The target was the alkyl hydroperoxide reductase AhpD from Desulfovibrionales.

Target sequence: MEPAEKATELFRQMNKNRRDVFKAYQSFTSSIKKGSSIEDKYQSLILIACSILSQCDMCISLHVQNAATHGATKDEIIDAGLLAVAMGGSPRMMYMRHIYEEVDKLFD

Starting nanobody, numbered sequentially: QLQLVESGGGLVQAGGSLRLSCTASGSTYDGGWFRQGPGKEREFVAYINSDGSDTYYADSVKGRFTISRDNAKNTLYLQMNSLKSEDTAVYYCAAREEYGYAALVWGKGTRVTVSS

Backbone model:
């Protein structure tokens, strides 16, 4: 199962059996994004870098998809990940494989 | 699993119009259109959020294309006006399930050919 599909399954389970917690989390993250002075494309690119630093393959896949649906280019997505590698070194560089896998699916 | 089916592609003369449809097997949260021209990488075309209040367009189509949705029919639309030869591509619908942070699901695409 692909990382973004694993995340989708997790969110479905949480919405089913811990709905109040899941809805509160969605409301919290929505409030951060809705009030932000940073445009949705750049929010998604920042979150790609955060996901690489956190070593979260499911997070990487979802935020790469979000960036693409808000018009981010292939190069912008790769470079967002590389900024995280500049901070986190080789262990974070290994998670760049997830960016390349998602970019190949999205852009060819 | 959410399924998407595009329709409305075909052959059209430059300057003409075409409307693409994308019918989903269930409710979608947000969605959009991508396209892939001959020998090119797939590129973003348009985006629409869950209630249609926010839309985004690639610069190459801004002012000529309009994305819309009919949630009662689980359908996304792409109205393409003032078509140019460079709009020739396979057009792919992409959408996510009702619960937000879900993976994108892709249709198989519909072919649009713009002749001069």
């Amino acid at each position: 199962m692909e990382p973004a599909e694993k995340a989708t399954e997790l969110f479905r389970q949480m919405n089913k059996n811990r709905r109040d917690v899941f809805k509160a989390y969605q409301s919290f993250t929505s409030s951060i994004k809705k009030g932000s002075s940073i445009e949705d494309k750049y929010q998604s690119l920042i979150l790609i870098a955060c996901s690489i630093l956190s070593q979260c393959d499911m997070c990487i896949s979802l935020h790469v998809q979000n960036a693409a649906t808000h018009g981010a280019t292939k190069d912008e997505i790769i470079d967002a990940g590389l900024l995280a590698v500049a901070m986190g070194g080789s262990p974070r560089m290994m998670y760049m494989r997830h960016i390349y896998e998602e970019v190949d699916k999205l852009f060819d | 699993q959410l399924q998407l089916v595009e329709s409305g592609g075909g052959l059209v003369q430059a300057g003409g119009s075409l409307r693409l449809s994308c019918t989903a097997s269930g409710s979608t949260y947000d969605g959009g259109w991508f396209r892939q021209g001959p020998g090119k990488e797939r590129e973003f075309v348009a985006y629409i959020n869950s209630d249609g209040s926010d839309t985004y367009y690639a610069d190459s189509v801004k002012g000529r294309f309009t994305i819309s949705r009919d949630n009662a029919k689980n359908t996304l639309y792409l109205q393409m006006n003032s078509l140019k030869s460079e709009d020739t591509a396979v057009y792919y619908c992409a959408a996510r399930e009702e619960y937000g942070y879900a993976a994108l699901v892709w249709g198989k695409g519909t072919r649009v050919t713009v002749s001069s």

All structures and binding outcomes described here were computed, and none was measured.

Leu104Met in the binder was predicted to be harmful, so the starting design remained the current lead. Both residues lay against target Gln65 and Thr69 and made a backbone hydrogen bond to Gln65. Elsewhere, losses included the hydrogen bond from binder Tyr56 to target Asp40. Flexible methionine may have steadied the loop less well than branched leucine.

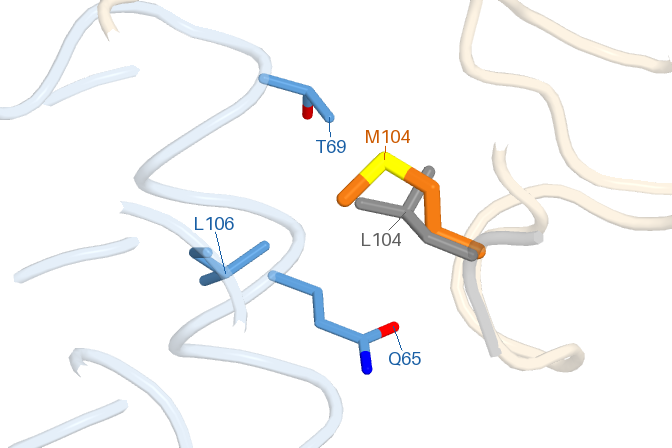
Leu104Met with target Gln65, Thr69 and Leu106, showing the old side chain in gray, the new one in orange and target residues in blue. Dashes in these pictures mark polar contacts in a single prediction; only those that persist from model to model count as bonds in the text.

Predicted affinity fell sharply with Arg96Gly. The arginine had hydrogen-bonded to target Asn66 and Thr69, whereas the mutant could not be placed reliably on the target. Removing the long polar side chain and loosening the backbone could both have contributed.

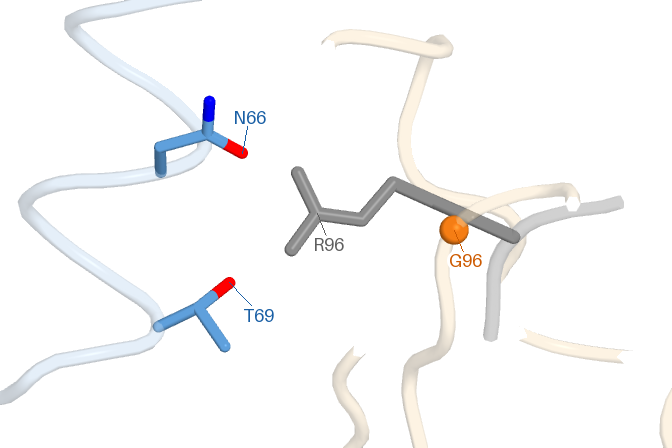
Arg96Gly with target Asn66 and Thr69.

Ala103Trp was predicted to be very harmful. Alanine had rested against target Ala4 and Glu5, with its backbone hydrogen-bonded to target Thr8. The mutant gave no dependable model of the complex, so crowding by the bulky indole was only a plausible explanation.

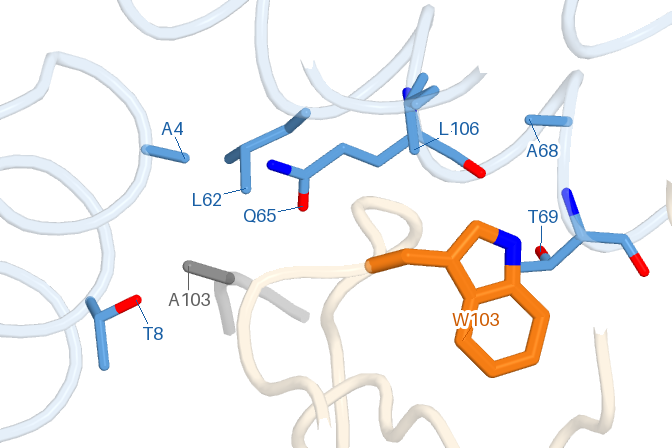
Ala103Trp laid onto the earlier design's pose, with target residues including Ala4, Thr8, Leu62 and Gln65.

Leu104Val left predicted affinity about the same and was not adopted. Valine kept the backbone hydrogen bond and contact with target Gln65 but no longer reached target Thr69. Binder Tyr47 and Tyr99 gained hydrogen bonds to target His70 and Asn15, respectively. A shorter branched hydrophobic residue apparently sufficed here.

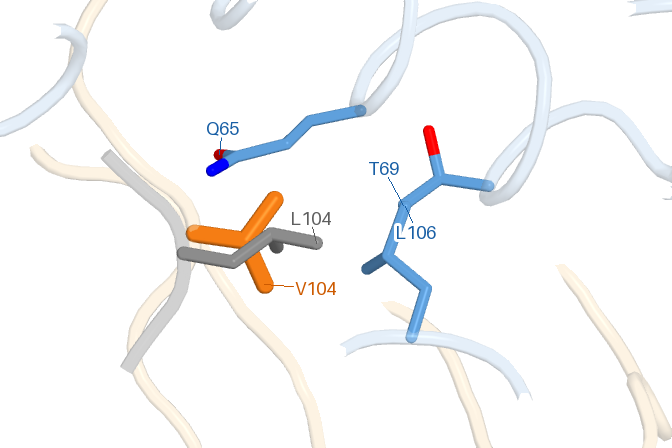
Leu104Val beside target Gln65, Thr69 and Leu106.

With Leu104Gly, predicted affinity fell steeply. No reliable binding arrangement emerged. Although leucine's hydrogen bond to target Gln65 used the backbone, its side chain had covered target Gln65 and Thr69 and probably helped hold that backbone in place, which glycine could not do.

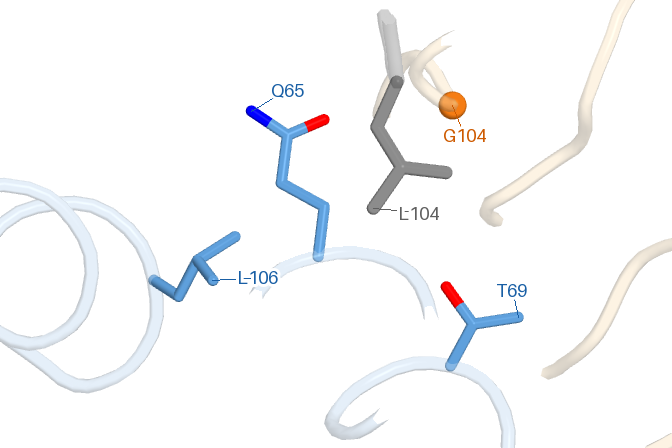
Leu104Gly beside target Gln65, Thr69 and Leu106.

The Ala102Asn substitution was predicted to be harmful. Alanine had sat against target Thr8, while asparagine only grazed target Thr8, Phe11 and Leu62, and binder Ala103 lost contact with target Glu5. The larger, polar amide may have been poorly suited to these mostly nonpolar surroundings.

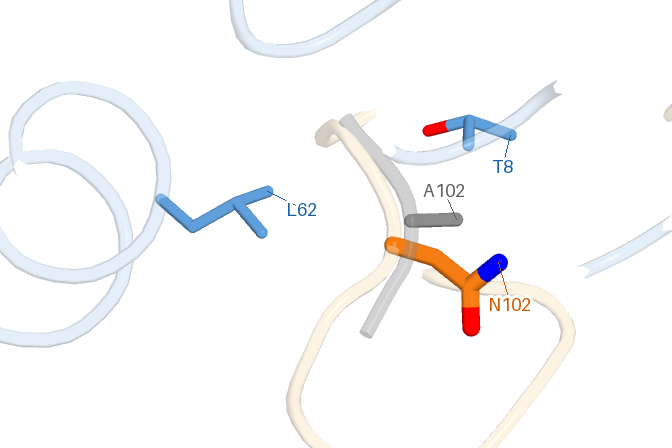
Ala102Asn with target Thr8 and Leu62.

Ala103Leu was predicted to be harmless but offered no gain, leaving the current lead unchanged. Leucine gave up contact with target Ala4 while preserving contact with target Glu5 and the backbone hydrogen bond to Thr8. The site thus seemed to accept some added bulk, though less than that of tryptophan.

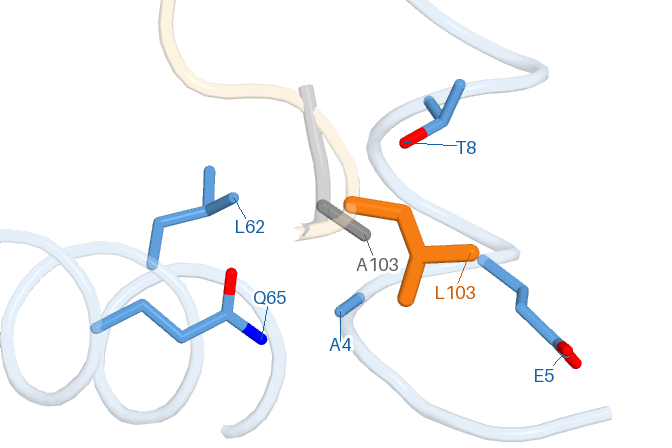
Ala103Leu with target Ala4, Glu5, Thr8, Leu62 and Gln65.

Predicted affinity fell for the Leu104Asn mutant. Asparagine retained the backbone hydrogen bond to target Gln65 and added a side-chain bond to it, but lost leucine's close fit against target Gln65 and Thr69. The new bond apparently did not repay that loss, consistent with a preference for a branched aliphatic residue.

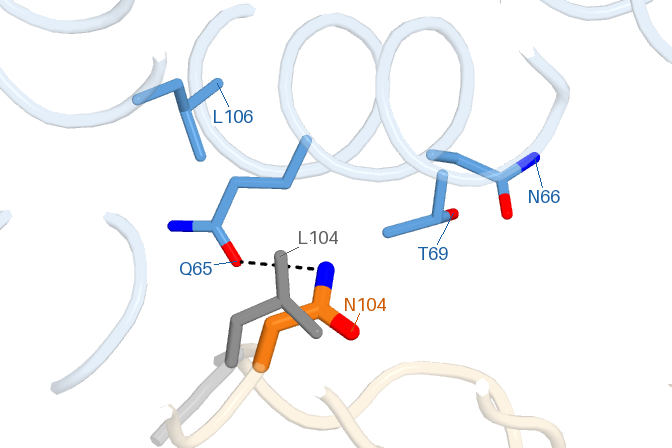
Leu104Asn with target Gln65, Asn66, Thr69 and Leu106.

Tyr99Glu was predicted to be neutral and was not carried forward. Tyrosine had touched target Asn15 and made a backbone hydrogen bond to target Gln26; glutamate instead hydrogen-bonded to target Ser30. This bond and a new contact between binder Tyr101 and target Tyr25 may have offset the losses.

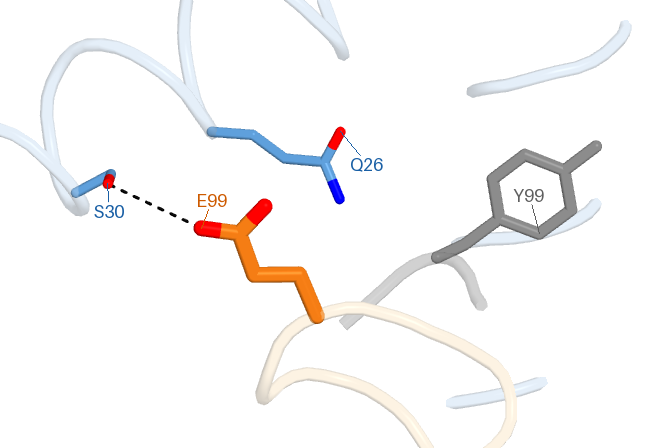
Tyr99Glu with target Gln26 and Ser30, with the old binder laid onto the new pose.

Predicted affinity rose with Gly100Tyr, and this mutant became the current lead. Glycine had made no consistent contact, whereas tyrosine lay against target Gln26 and Lys33. Binder Tyr101 also reached target His63, although binder Tyr99 lost its backbone hydrogen bond to Gln26. Covering more of the target's helical surface probably accounted for the gain.

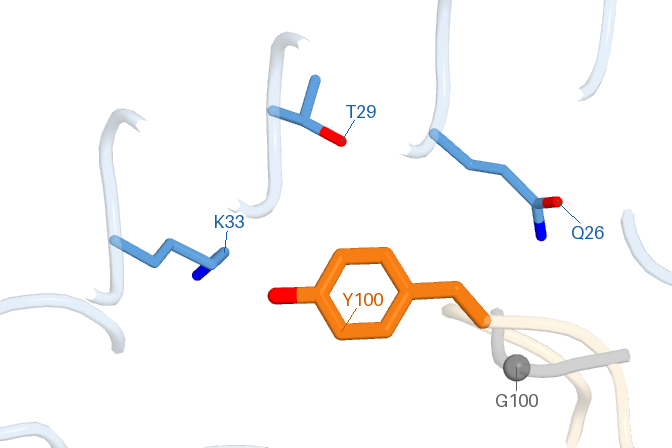
Gly100Tyr with target Gln26, Thr29 and Lys33.

On this new background, Tyr99Asp was predicted to be harmful. Tyrosine had contacted target Arg12 and Asn15 and hydrogen-bonded to the latter. Aspartate exchanged these interactions for a salt bridge to target Lys23, while binder Tyr100 and Tyr101 lost contact with target Gln26 and His63, respectively. The charge pair seemed insufficient to make up for the looser fit of the loop.

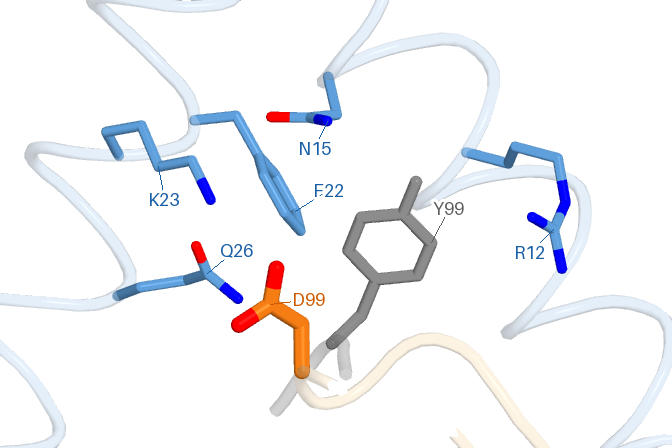
Tyr99Asp with target Arg12, Asn15, Phe22, Lys23 and Gln26.

Tyr99Gly also caused predicted affinity to fall. Glycine made only a backbone hydrogen bond to target Gln26. Binder Tyr100 took over the vacated contacts with target Arg12 and Asn15 but left Gln26, and binder Arg96 lost its hydrogen bond to target Thr69. Since glutamate had been tolerated earlier, the value of the ring at position 99 may have depended on its neighbor or on what replaced it.

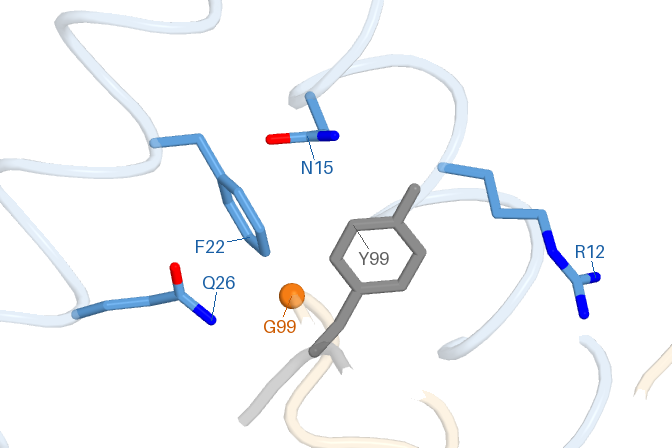
Tyr99Gly with target Arg12, Asn15, Phe22 and Gln26.

Predicted affinity held roughly steady with Ala103His, which was not retained. In the current lead, alanine touched target Ala4 and made a backbone hydrogen bond to target Thr8. Histidine preserved both, added contacts with target Glu5 and Thr8, and hydrogen-bonded to Thr8 through its side chain. The cost of desolvating the ring, or the lost contact between binder Tyr101 and target His63, may have cancelled these additions.

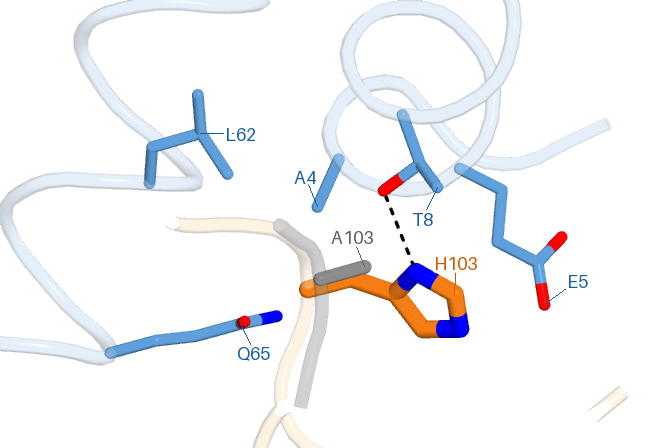
Ala103His with target Ala4, Glu5, Thr8, Leu62 and Gln65.

Tyr47Phe was predicted to be helpful and joined Gly100Tyr in the current lead. Tyrosine had leaned against target Thr69 and His70, while phenylalanine touched only Thr69. The contacts did not explain the improvement, though removing a hydroxyl can make a ring cheaper to bury.

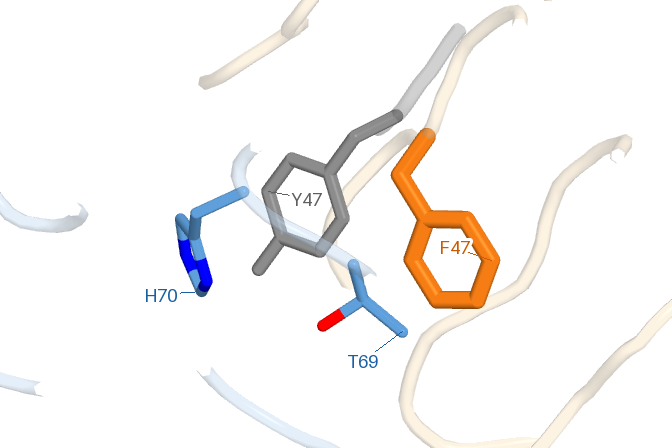
Tyr47Phe with target Thr69 and His70.

For Arg96Gln, predicted affinity fell, and arginine was kept. In the current lead it only brushed target Gln65, Asn66 and Thr69, and the shorter glutamine retained just a slight contact with Asn66. Binder Arg42 also lost its hydrogen bonds to the backbone of target Lys105 and Leu106. Together with the glycine result, this suggested that arginine's reach or charge mattered even when its direct contacts were light.

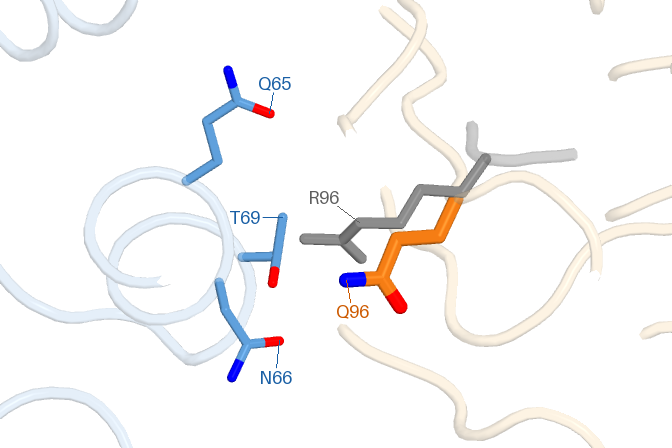
Arg96Gln with target Gln65, Asn66 and Thr69.

Tyr100Val was predicted to be helpful and was carried into the current lead. Tyrosine had by then been lying against target Gln26 and Thr29, with a hydrogen bond to Thr29. Valine contacted only Gln26 and formed a backbone hydrogen bond to it. In addition, binder Arg96 bonded to the backbone of target Gln65, and binder Glu97 and Tyr99 gained contacts with target Thr8 and Phe11, respectively. The compact side chain may have supplied contact that glycine lacked while letting the loop settle better than tyrosine did.

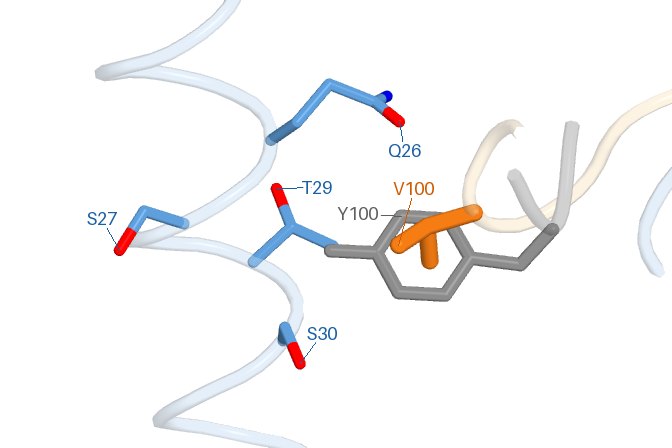
Tyr100Val with target Gln26, Ser27, Thr29 and Ser30.

The best design overall was Tyr47Phe/Gly100Val, with a confidently modelled interface and a predicted affinity far above that of the starting nanobody.

Final sequence: QLQLVESGGGLVQAGGSLRLSCTASGSTYDGGWFRQGPGKEREFVAFINSDGSDTYYADSVKGRFTISRDNAKNTLYLQMNSLKSEDTAVYYCAAREEYVYAALVWGKGTRVTVSS

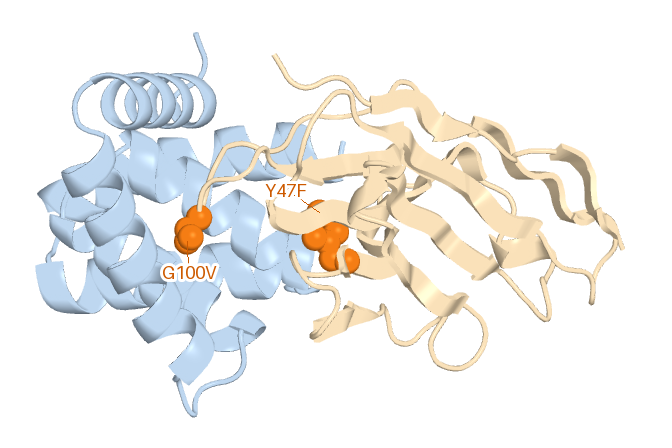
The final complex, with the target in pale blue, the binder in pale orange and the Tyr47Phe/Gly100Val side chains as orange spheres.

Overall, the predictions favored a binder whose loop at positions 96–104 fitted closely against the target's helices. They favored arginine at 96 for target Gln65 and Thr69, valine over tyrosine or glycine at 100 for target Gln26, and branched, hydrophobic leucine or valine at 104 for target Gln65. Tyrosine was the safest choice at 99, where it spanned target Phe11, Arg12, Asn15 and Phe22. Alanine suited 102, and 103 accepted alanine, leucine or histidine, each keeping the backbone hydrogen bond to target Thr8. Outside the loop, phenylalanine was preferred to tyrosine at 47, joining binder Phe34 and Phe44 around target Thr69.

Other modelled contacts were never tested by substitution. These included salt bridges from binder Glu41 and Glu97 to target Lys74 and Arg12, respectively, backbone pairing of binder Arg42 with target Phe107, and the ring of binder Tyr101 against target Thr29, Lys33, His63 and Asn66. In the binder, the predictions most strongly disfavored glycine at 96 or 104 and tryptophan at 103. They also argued against glutamine at 96, asparagine at 102 or 104, methionine at 104 and, at least beside Tyr100, aspartate or glycine at 99.